Side-chain edits in a minibinder against an aspartate racemase

Target sequence: MLKRRAIQLHSFDILCLVIACNTAHILIEELQSVSKIPFISMINEVAKQVNRDRINKVGLMATPSTIKYALYQKALKIKGVNTIIPKRKEQALLEKIIRNVLRGKIAEQDRQKLVSVSDSLKQRGAQAIILGCTELPLIFPEKYVLPVYNSVEILAMALLQKYYKQNTI

Starting binder sequence: METFELILKPDGSAEQKGVMSESFREVLRVEDGNLYVKDGKSYKKVEPPKKKSKKSLRILFIHQ

Predicted starting complex, target first:
């Protein structure tokens, strides 16, 4: 399905393609191999921004699959950035919160629990938090004591920058 | 698996096929052929570039 979709989008008027889900980036190399149109990786764009901000250690909040396949960890390591992940019980709490958000349930108790997970990462030396699941920005507080890398916002800005750079040449 | 498309044309106009996920609607919105991006608590219209462009920006949303 995804490979045929990438081939079908061949066009001289398309600048780039993106995957709007962090976990689906497991497939990005395979999709790029059958597409003449470049993909922009949300994960690589986050890693670039973290590196530009000269941060060396980040706390990653993401799905188990995103962590298992080391999607952020590999991209960040290439930039010299170390990643710490939630402890096992904290990861289980995060997964429950993500499921609730996917069901349309935004609860203040879940927000407070999510903040407790990010606070634990901070206490373990994280200099910033990556919201590595597109549902997390829907519940994570707008203000936090550490810099927060919202993968959806970073992708959106990268796409607009590419749009403007194409048009200035 | 579902796909959605956001198309940002060279003249700055925008088109949407399908429905954006809630997370992307918090950052980007299409209204009356215009693209808006979140700026603090409000949204700002994305202005067209001054120079002509040959290519559209197409975003394929892939959900599991």
């Amino acid at each position: 399905m995804l490979k045929r979709r990438a081939i079908q989008l061949h066009s001289f008027d398309i600048l780039c393609l993106v995957i709007a889900c962090n976990t689906a980036h497991i497939l990005i190399e395979e999709l790029q191999s059958v597409s003449k149109i470049p993909f922009i990786s949300m994960i690589n764009e986050v890693a670039k921004q973290v590196n530009r901000d000269r941060i060396n250690k980040v706390g990653l909040m993401a799905t188990p699959s995103t962590i298992k396949y080391a999607l952020y960890q590999k991209a960040l390591k290439i930039k010299g950035v170390n990643t710490i992940i939630p402890k096992r019980k904290e990861q289980a709490l995060l997964e429950k919160i993500i499921r609730n958000v996917l069901r349309g349930k935004i609860a203040e108790q879940d927000r407070q629990k999510l903040v407790s997970v990010s606070d634990s990462l901070k206490q373990r030396g994280a200099q910033a938090i990556i919201l590595g699941c597109t549902e997390l920005p829907l519940i994570f507080p707008e203000k936090y004591v550490l810099p927060v890398y919202n993968s959806v916002e970073i992708l959106a800005m990268a796409l607009l920058q590419k749009y403007y750079k194409q048009n200035t040449i | 698996m579902e796909t959605f498309e956001l198309i940002l044309k060279p003249d700055g106009s925008a088109e949407q096929k399908g429905v954006m996920s809630e997370s992307f609607r918090e950052v980007l919105r299409v209204e009356d052929g215009n693209l808006y991006v979140k700026d603090g608590k409000s949204y700002k219209k994305v202005e067209p570039p001054k120079k002509k462009s040959k290519k559209s920006l197409r975003i394929l949303f892939i959900h599991q």

The target was an aspartate racemase from the Patescibacteria group, possibly a single domain of it. The 64-residue binder initially laid its last strand along the target's I14–A20 segment, set a helix against target T134, L138 and V152, and ran a loop past target Y163 and Y164. All structures and effects described here were computed, from predicted complexes assessed at the interface, and none was measured. Every edit was in the binder, and each variant was compared with the parent, the best design up to that point.

1. S21P changed a loop serine that had no consistent contact with the target. The predicted effect was positive, and the variant became the parent. Proline made no lasting contact either, so contacts did not explain the gain; it may have stiffened the approach to the binder's helix.

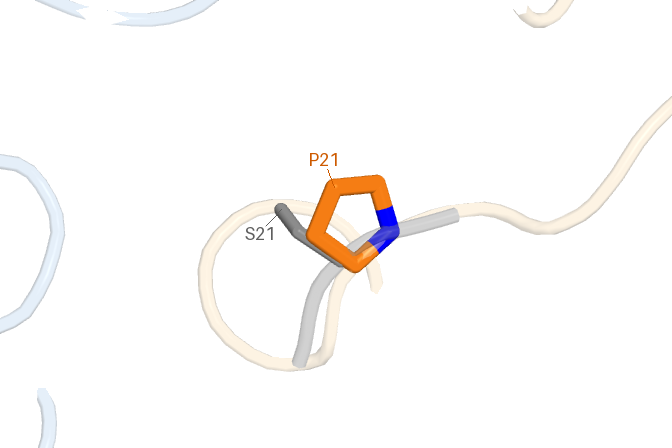
S21P, with no target residue near enough to draw; close-ups show the old side chain in gray, the new in orange and target residues in blue. Only one of the repeated predictions is pictured each time, with dashes for its possible hydrogen bonds; the text follows the consensus of the predictions, so the two can differ.

2. T3I replaced a first-strand threonine that grazed target R5. The edit was predicted to stabilize the complex and was kept. Isoleucine found no regular partner, but binder F4 now met target A20, and binder R58 gained a backbone hydrogen bond to target D13. The benefit was probably indirect.

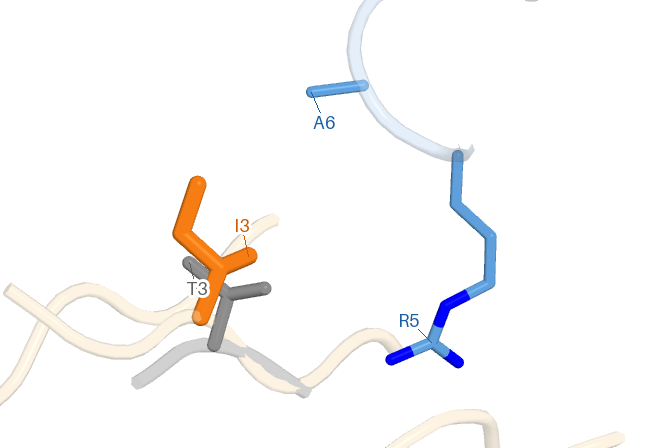
T3I beside target R5 and A6.

3. R58V altered a last-strand arginine that lay against target F12 and formed backbone hydrogen bonds with target D13 and L15. The variant was a poorer predicted binder and was dropped. The binder moved, with valine touching target I14 and L17 and bonding to the C16 backbone instead. Arginine may have helped hold the strands in alignment.

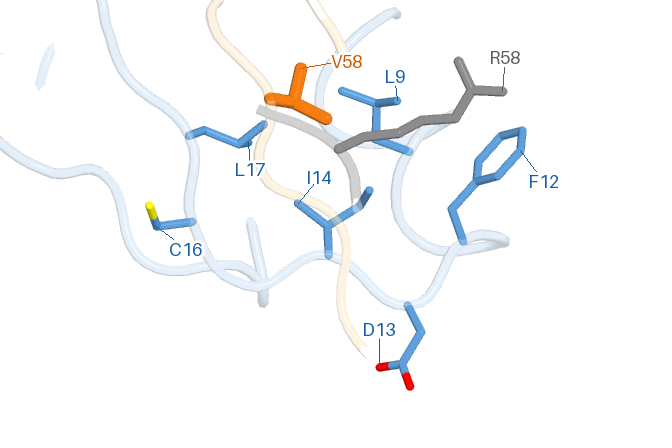
R58V with target F12, D13, I14, C16 and L17.

4. P48I exchanged a loop proline at the fringe of target Y163 and Y164. The predicted effect was negative, so the parent stood. Isoleucine rested on Y163, but binder F4 and V37 lost their contacts with target A20 and L160. Proline's rigidity may have mattered more than the added packing.

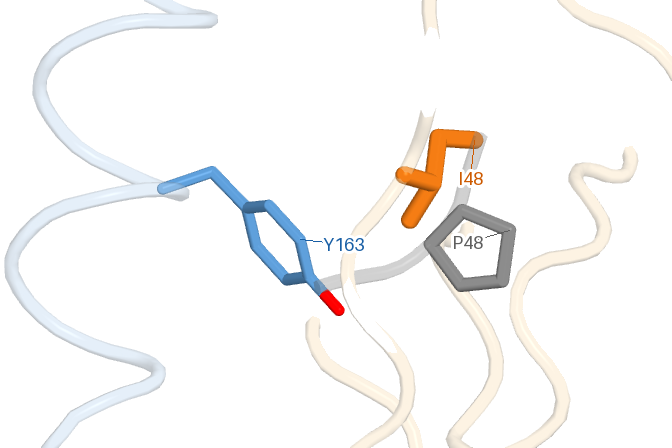
P48I next to target Y163.

5. V37I enlarged a strand valine that touched target L160. The edit was predicted to be tolerated, without advantage, and was not kept. Isoleucine also reached target A156 and M157, suggesting spare room but little reward for filling it.

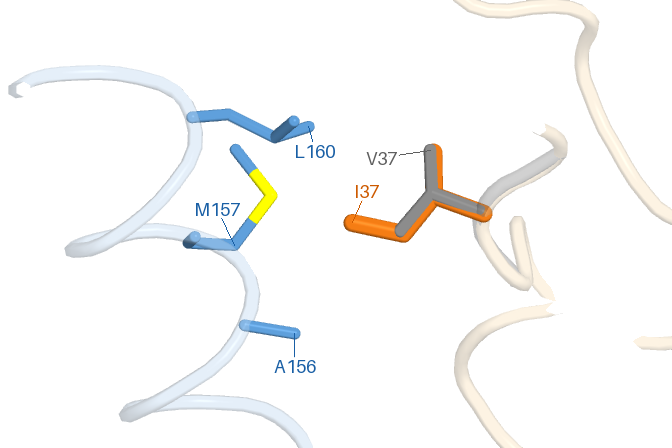
V37I with target A156, M157 and L160.

6. I62Q changed a last-strand isoleucine that contacted target F39 and made backbone hydrogen bonds to target V18 and A20. The variant was expected to be a much weaker binder and was discarded. Glutamine touched only target L2 as the binder repositioned, and backbone bonds were lost at binder positions 58 and 62. A β-branched, nonpolar side chain probably anchored this strand better than a flexible amide.

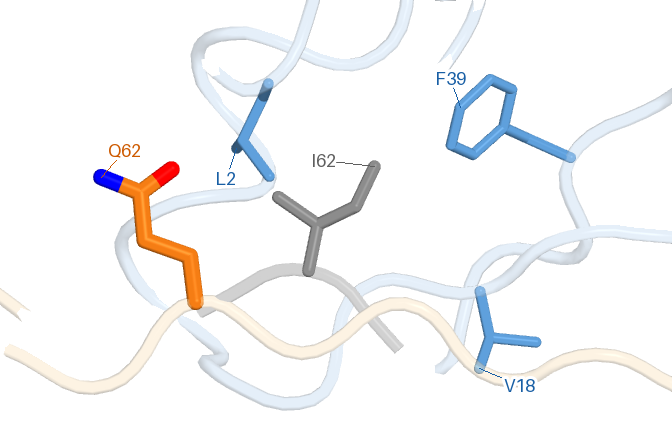
I62Q with target L2, V18 and F39.

7. S23P/Q64I replaced a helix serine touching target T134 and the terminal glutamine, which had no regular partner. The pair was predicted to be advantageous and formed the new parent. Proline contacted target T134, E135 and L138, isoleucine reached target A24, and binder K55 gained a salt bridge to target D13. Both edits added nonpolar contact, and proline often suits the start of a helix, but their contributions could not be separated.

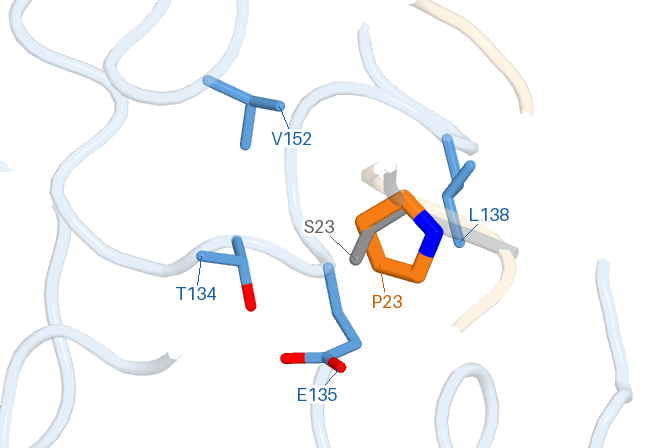
S23P with target T134, E135, L138 and V152.

8. I59S substituted a last-strand isoleucine nestled against target L15, C16 and L159. It was predicted to destabilize the complex greatly and was rejected. Serine only brushed C16 and L159, and binder R58 lost its backbone bond to target D13. The small polar side chain probably left a hydrophobic patch unfilled.

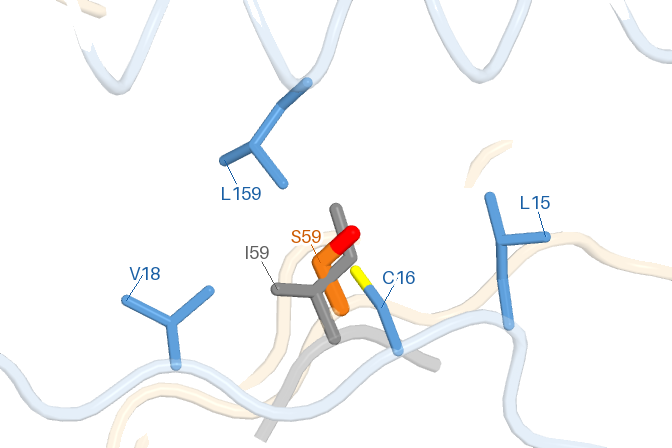
I59S among target L15, C16, V18 and L159.

9. L57I/R58F changed a leucine touching target Y163 and the arginine beside target F12. The variant was a far poorer predicted binder, and the parent remained. Isoleucine added contacts with target L15 and L159, and phenylalanine met target L9, I14 and L17. However, the binder moved and position 58 bonded to target C16, as with R58V. That resemblance suggested a cost of losing arginine, although L57I may have contributed.

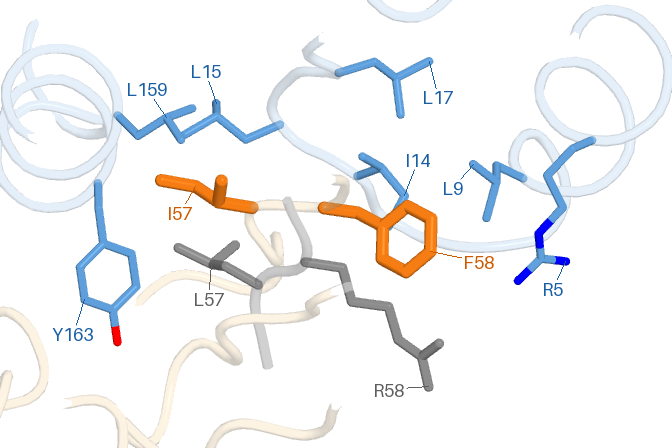
L57I/R58F with target L9, I14, L15, L17, L159 and Y163.

10. E26M replaced a helix glutamate lying against target L138. The predicted effect was neutral, and the edit was not retained. Methionine made the same contact, so charge seemed to matter little here.

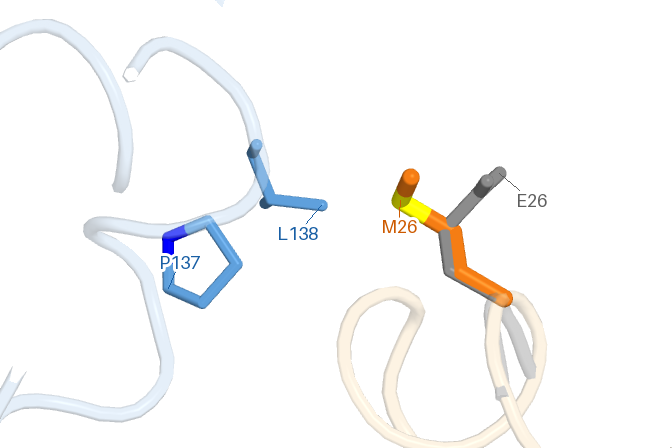
E26M near target P137 and L138.

11. K51R/S53G altered a loop lysine resting on target N167 and a serine that grazed it. Predicted binding was essentially unchanged, as was the parent. Arginine skimmed target Y163 and N167, while glycine had no lasting contact, suggesting that these peripheral positions contributed little.

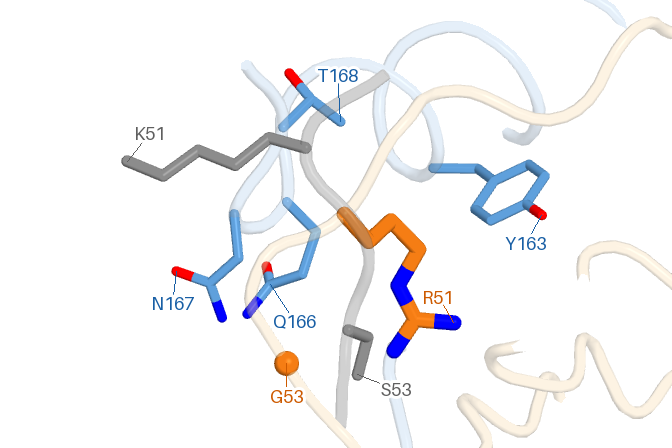
K51R/S53G near target Y163, Q166, N167 and T168.

12. K55E reversed the charge of a loop lysine that touched target H10 and S11, hydrogen-bonded to the H10 backbone and formed the salt bridge with target D13. The edit was predicted to be tolerated but, offering no gain, was set aside. Glutamate lost those interactions and sat near the like-charged D13. The contacts did not explain this indifference, though water may screen charges in a loop.

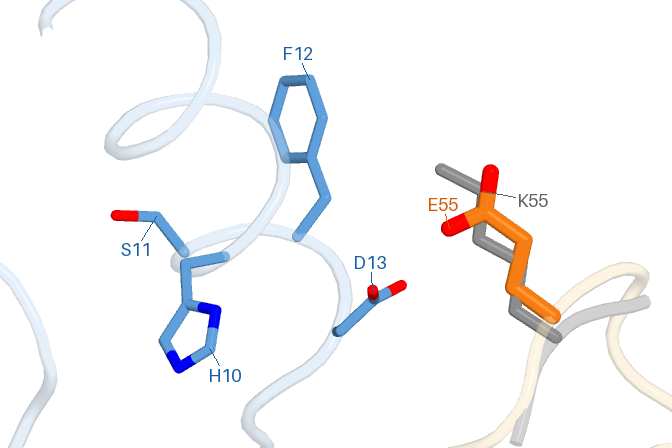
K55E with target H10, S11, F12 and D13.

13. I3S/I64Q replaced an isoleucine without a regular partner and the terminal one touching target A24. The variant was expected to be a weaker binder and was dropped. Serine hydrogen-bonded to target R5 and glutamine grazed target L2, but the A24 contact vanished, as did binder S56's backbone bond to target D13. Either edit, or both, could have loosened the interface.

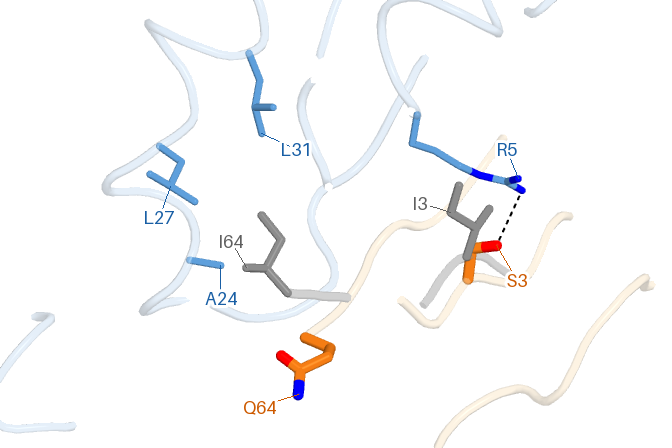
I3S/I64Q with target R5, A24, L27 and L31.

14. L60W/I64Q changed a last-strand leucine lying on target I14 and L17, along with the isoleucine at target A24. The pair was predicted to be highly damaging and was not kept. Tryptophan retained leucine's contacts and backbone bonds and also reached target R5, while glutamine had no partner. Binder F4 and H63 both lost target A20. The bulky ring may have disturbed the fit, but its effect was not isolated.

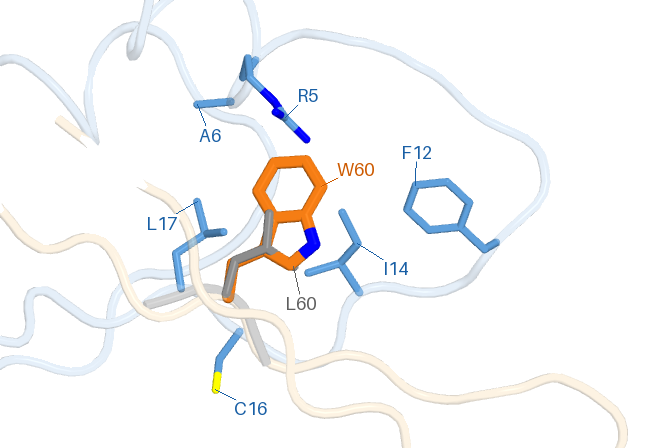
L60W with target R5, F12, I14, C16 and L17.

15. L28F/F61W enlarged a strand leucine touching target A156 and a last-strand phenylalanine touching target V18 and L159. The predicted effect was strongly negative, leaving the parent in place. Phenylalanine 28 still met A156, but tryptophan left V18 and L159 for target A20, and binder K55 and R58 lost their bonds to target D13. Crowding at either position was a plausible cause.

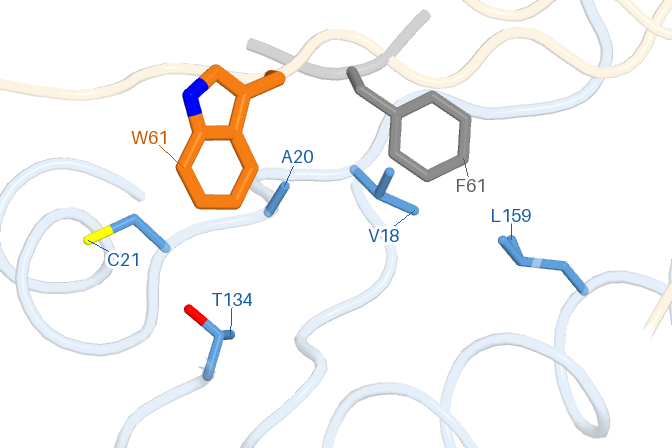
F61W with target V18, A20, C21, T134 and L159.

16. F4D/K52Y replaced the first-strand phenylalanine at target A20 and a loop lysine that brushed target N167. The variant was predicted to destabilize the complex severely and was discarded. Aspartate made no lasting contact, tyrosine only skimmed target N167 and T168, and the binder's helix lost contacts with target T134 and E135. A charge replacing a packed aromatic ring seemed the likelier cause, though neither edit was tried alone.

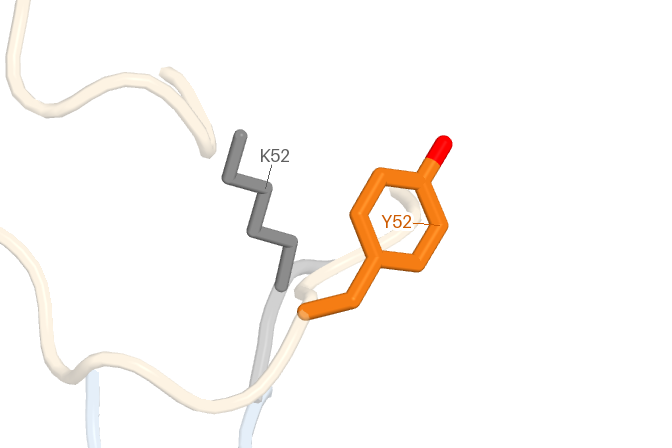
K52Y, with the old binder superimposed on the new pose and no target residue near enough to draw.

17. F24V shortened a helix phenylalanine that spanned target A20, T134 and V152. The edit was predicted to be damaging and was rejected. Valine lost T134 and only grazed the others, probably because it was too short to bridge them.

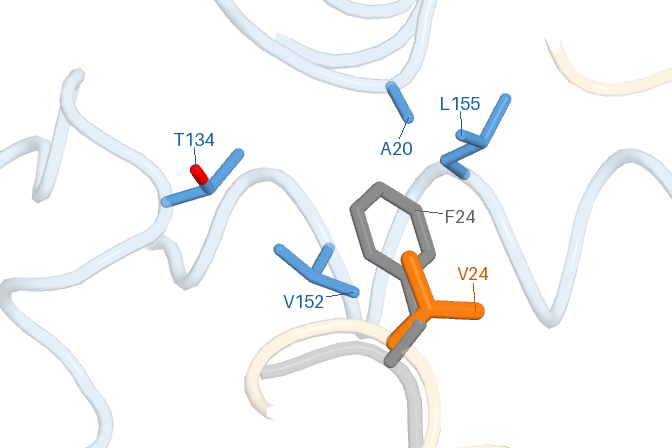
F24V with target A20, T134, V152 and L155.

The best design was variant 7, carrying T3I/S21P/S23P/Q64I. It was a far better predicted binder than the start, with a confidently modelled interface.

Final binder sequence: MEIFELILKPDGSAEQKGVMPEPFREVLRVEDGNLYVKDGKSYKKVEPPKKKSKKSLRILFIHI

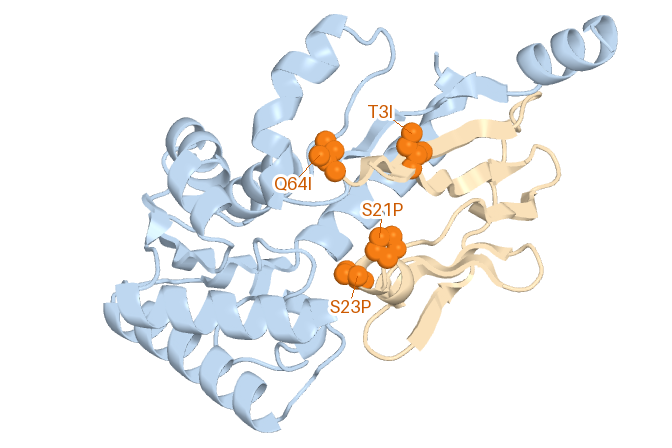
The final complex, with the target in pale blue, the binder in pale orange and side chains that differ from the start as orange spheres.

Against this target, the predictions favored a binder strand paired backbone to backbone along target S11–A20. Within that strand, they favored arginine at 58 and hydrophobic isoleucines at 59, facing target L15, C16 and L159, and at 62, facing target F39. The binder's helix did better with a large aromatic side chain at 24, reaching target A20, T134 and V152. Proline was favored at binder positions 21 and 48, and isoleucine at 3, apparently for indirect reasons. Paired edits gave less certain support to binder F4, P23, L60, F61 and I64, while positions 26, 37, 51, 53 and 55 accepted the changes tried.

The predictions argued against polar or shortened side chains at the hydrophobic anchors, against swapping arginine 58 for a hydrophobic residue and, more tentatively, against tryptophan at 60 or 61. Extra side-chain contacts did not compensate when the strand pairing was disturbed.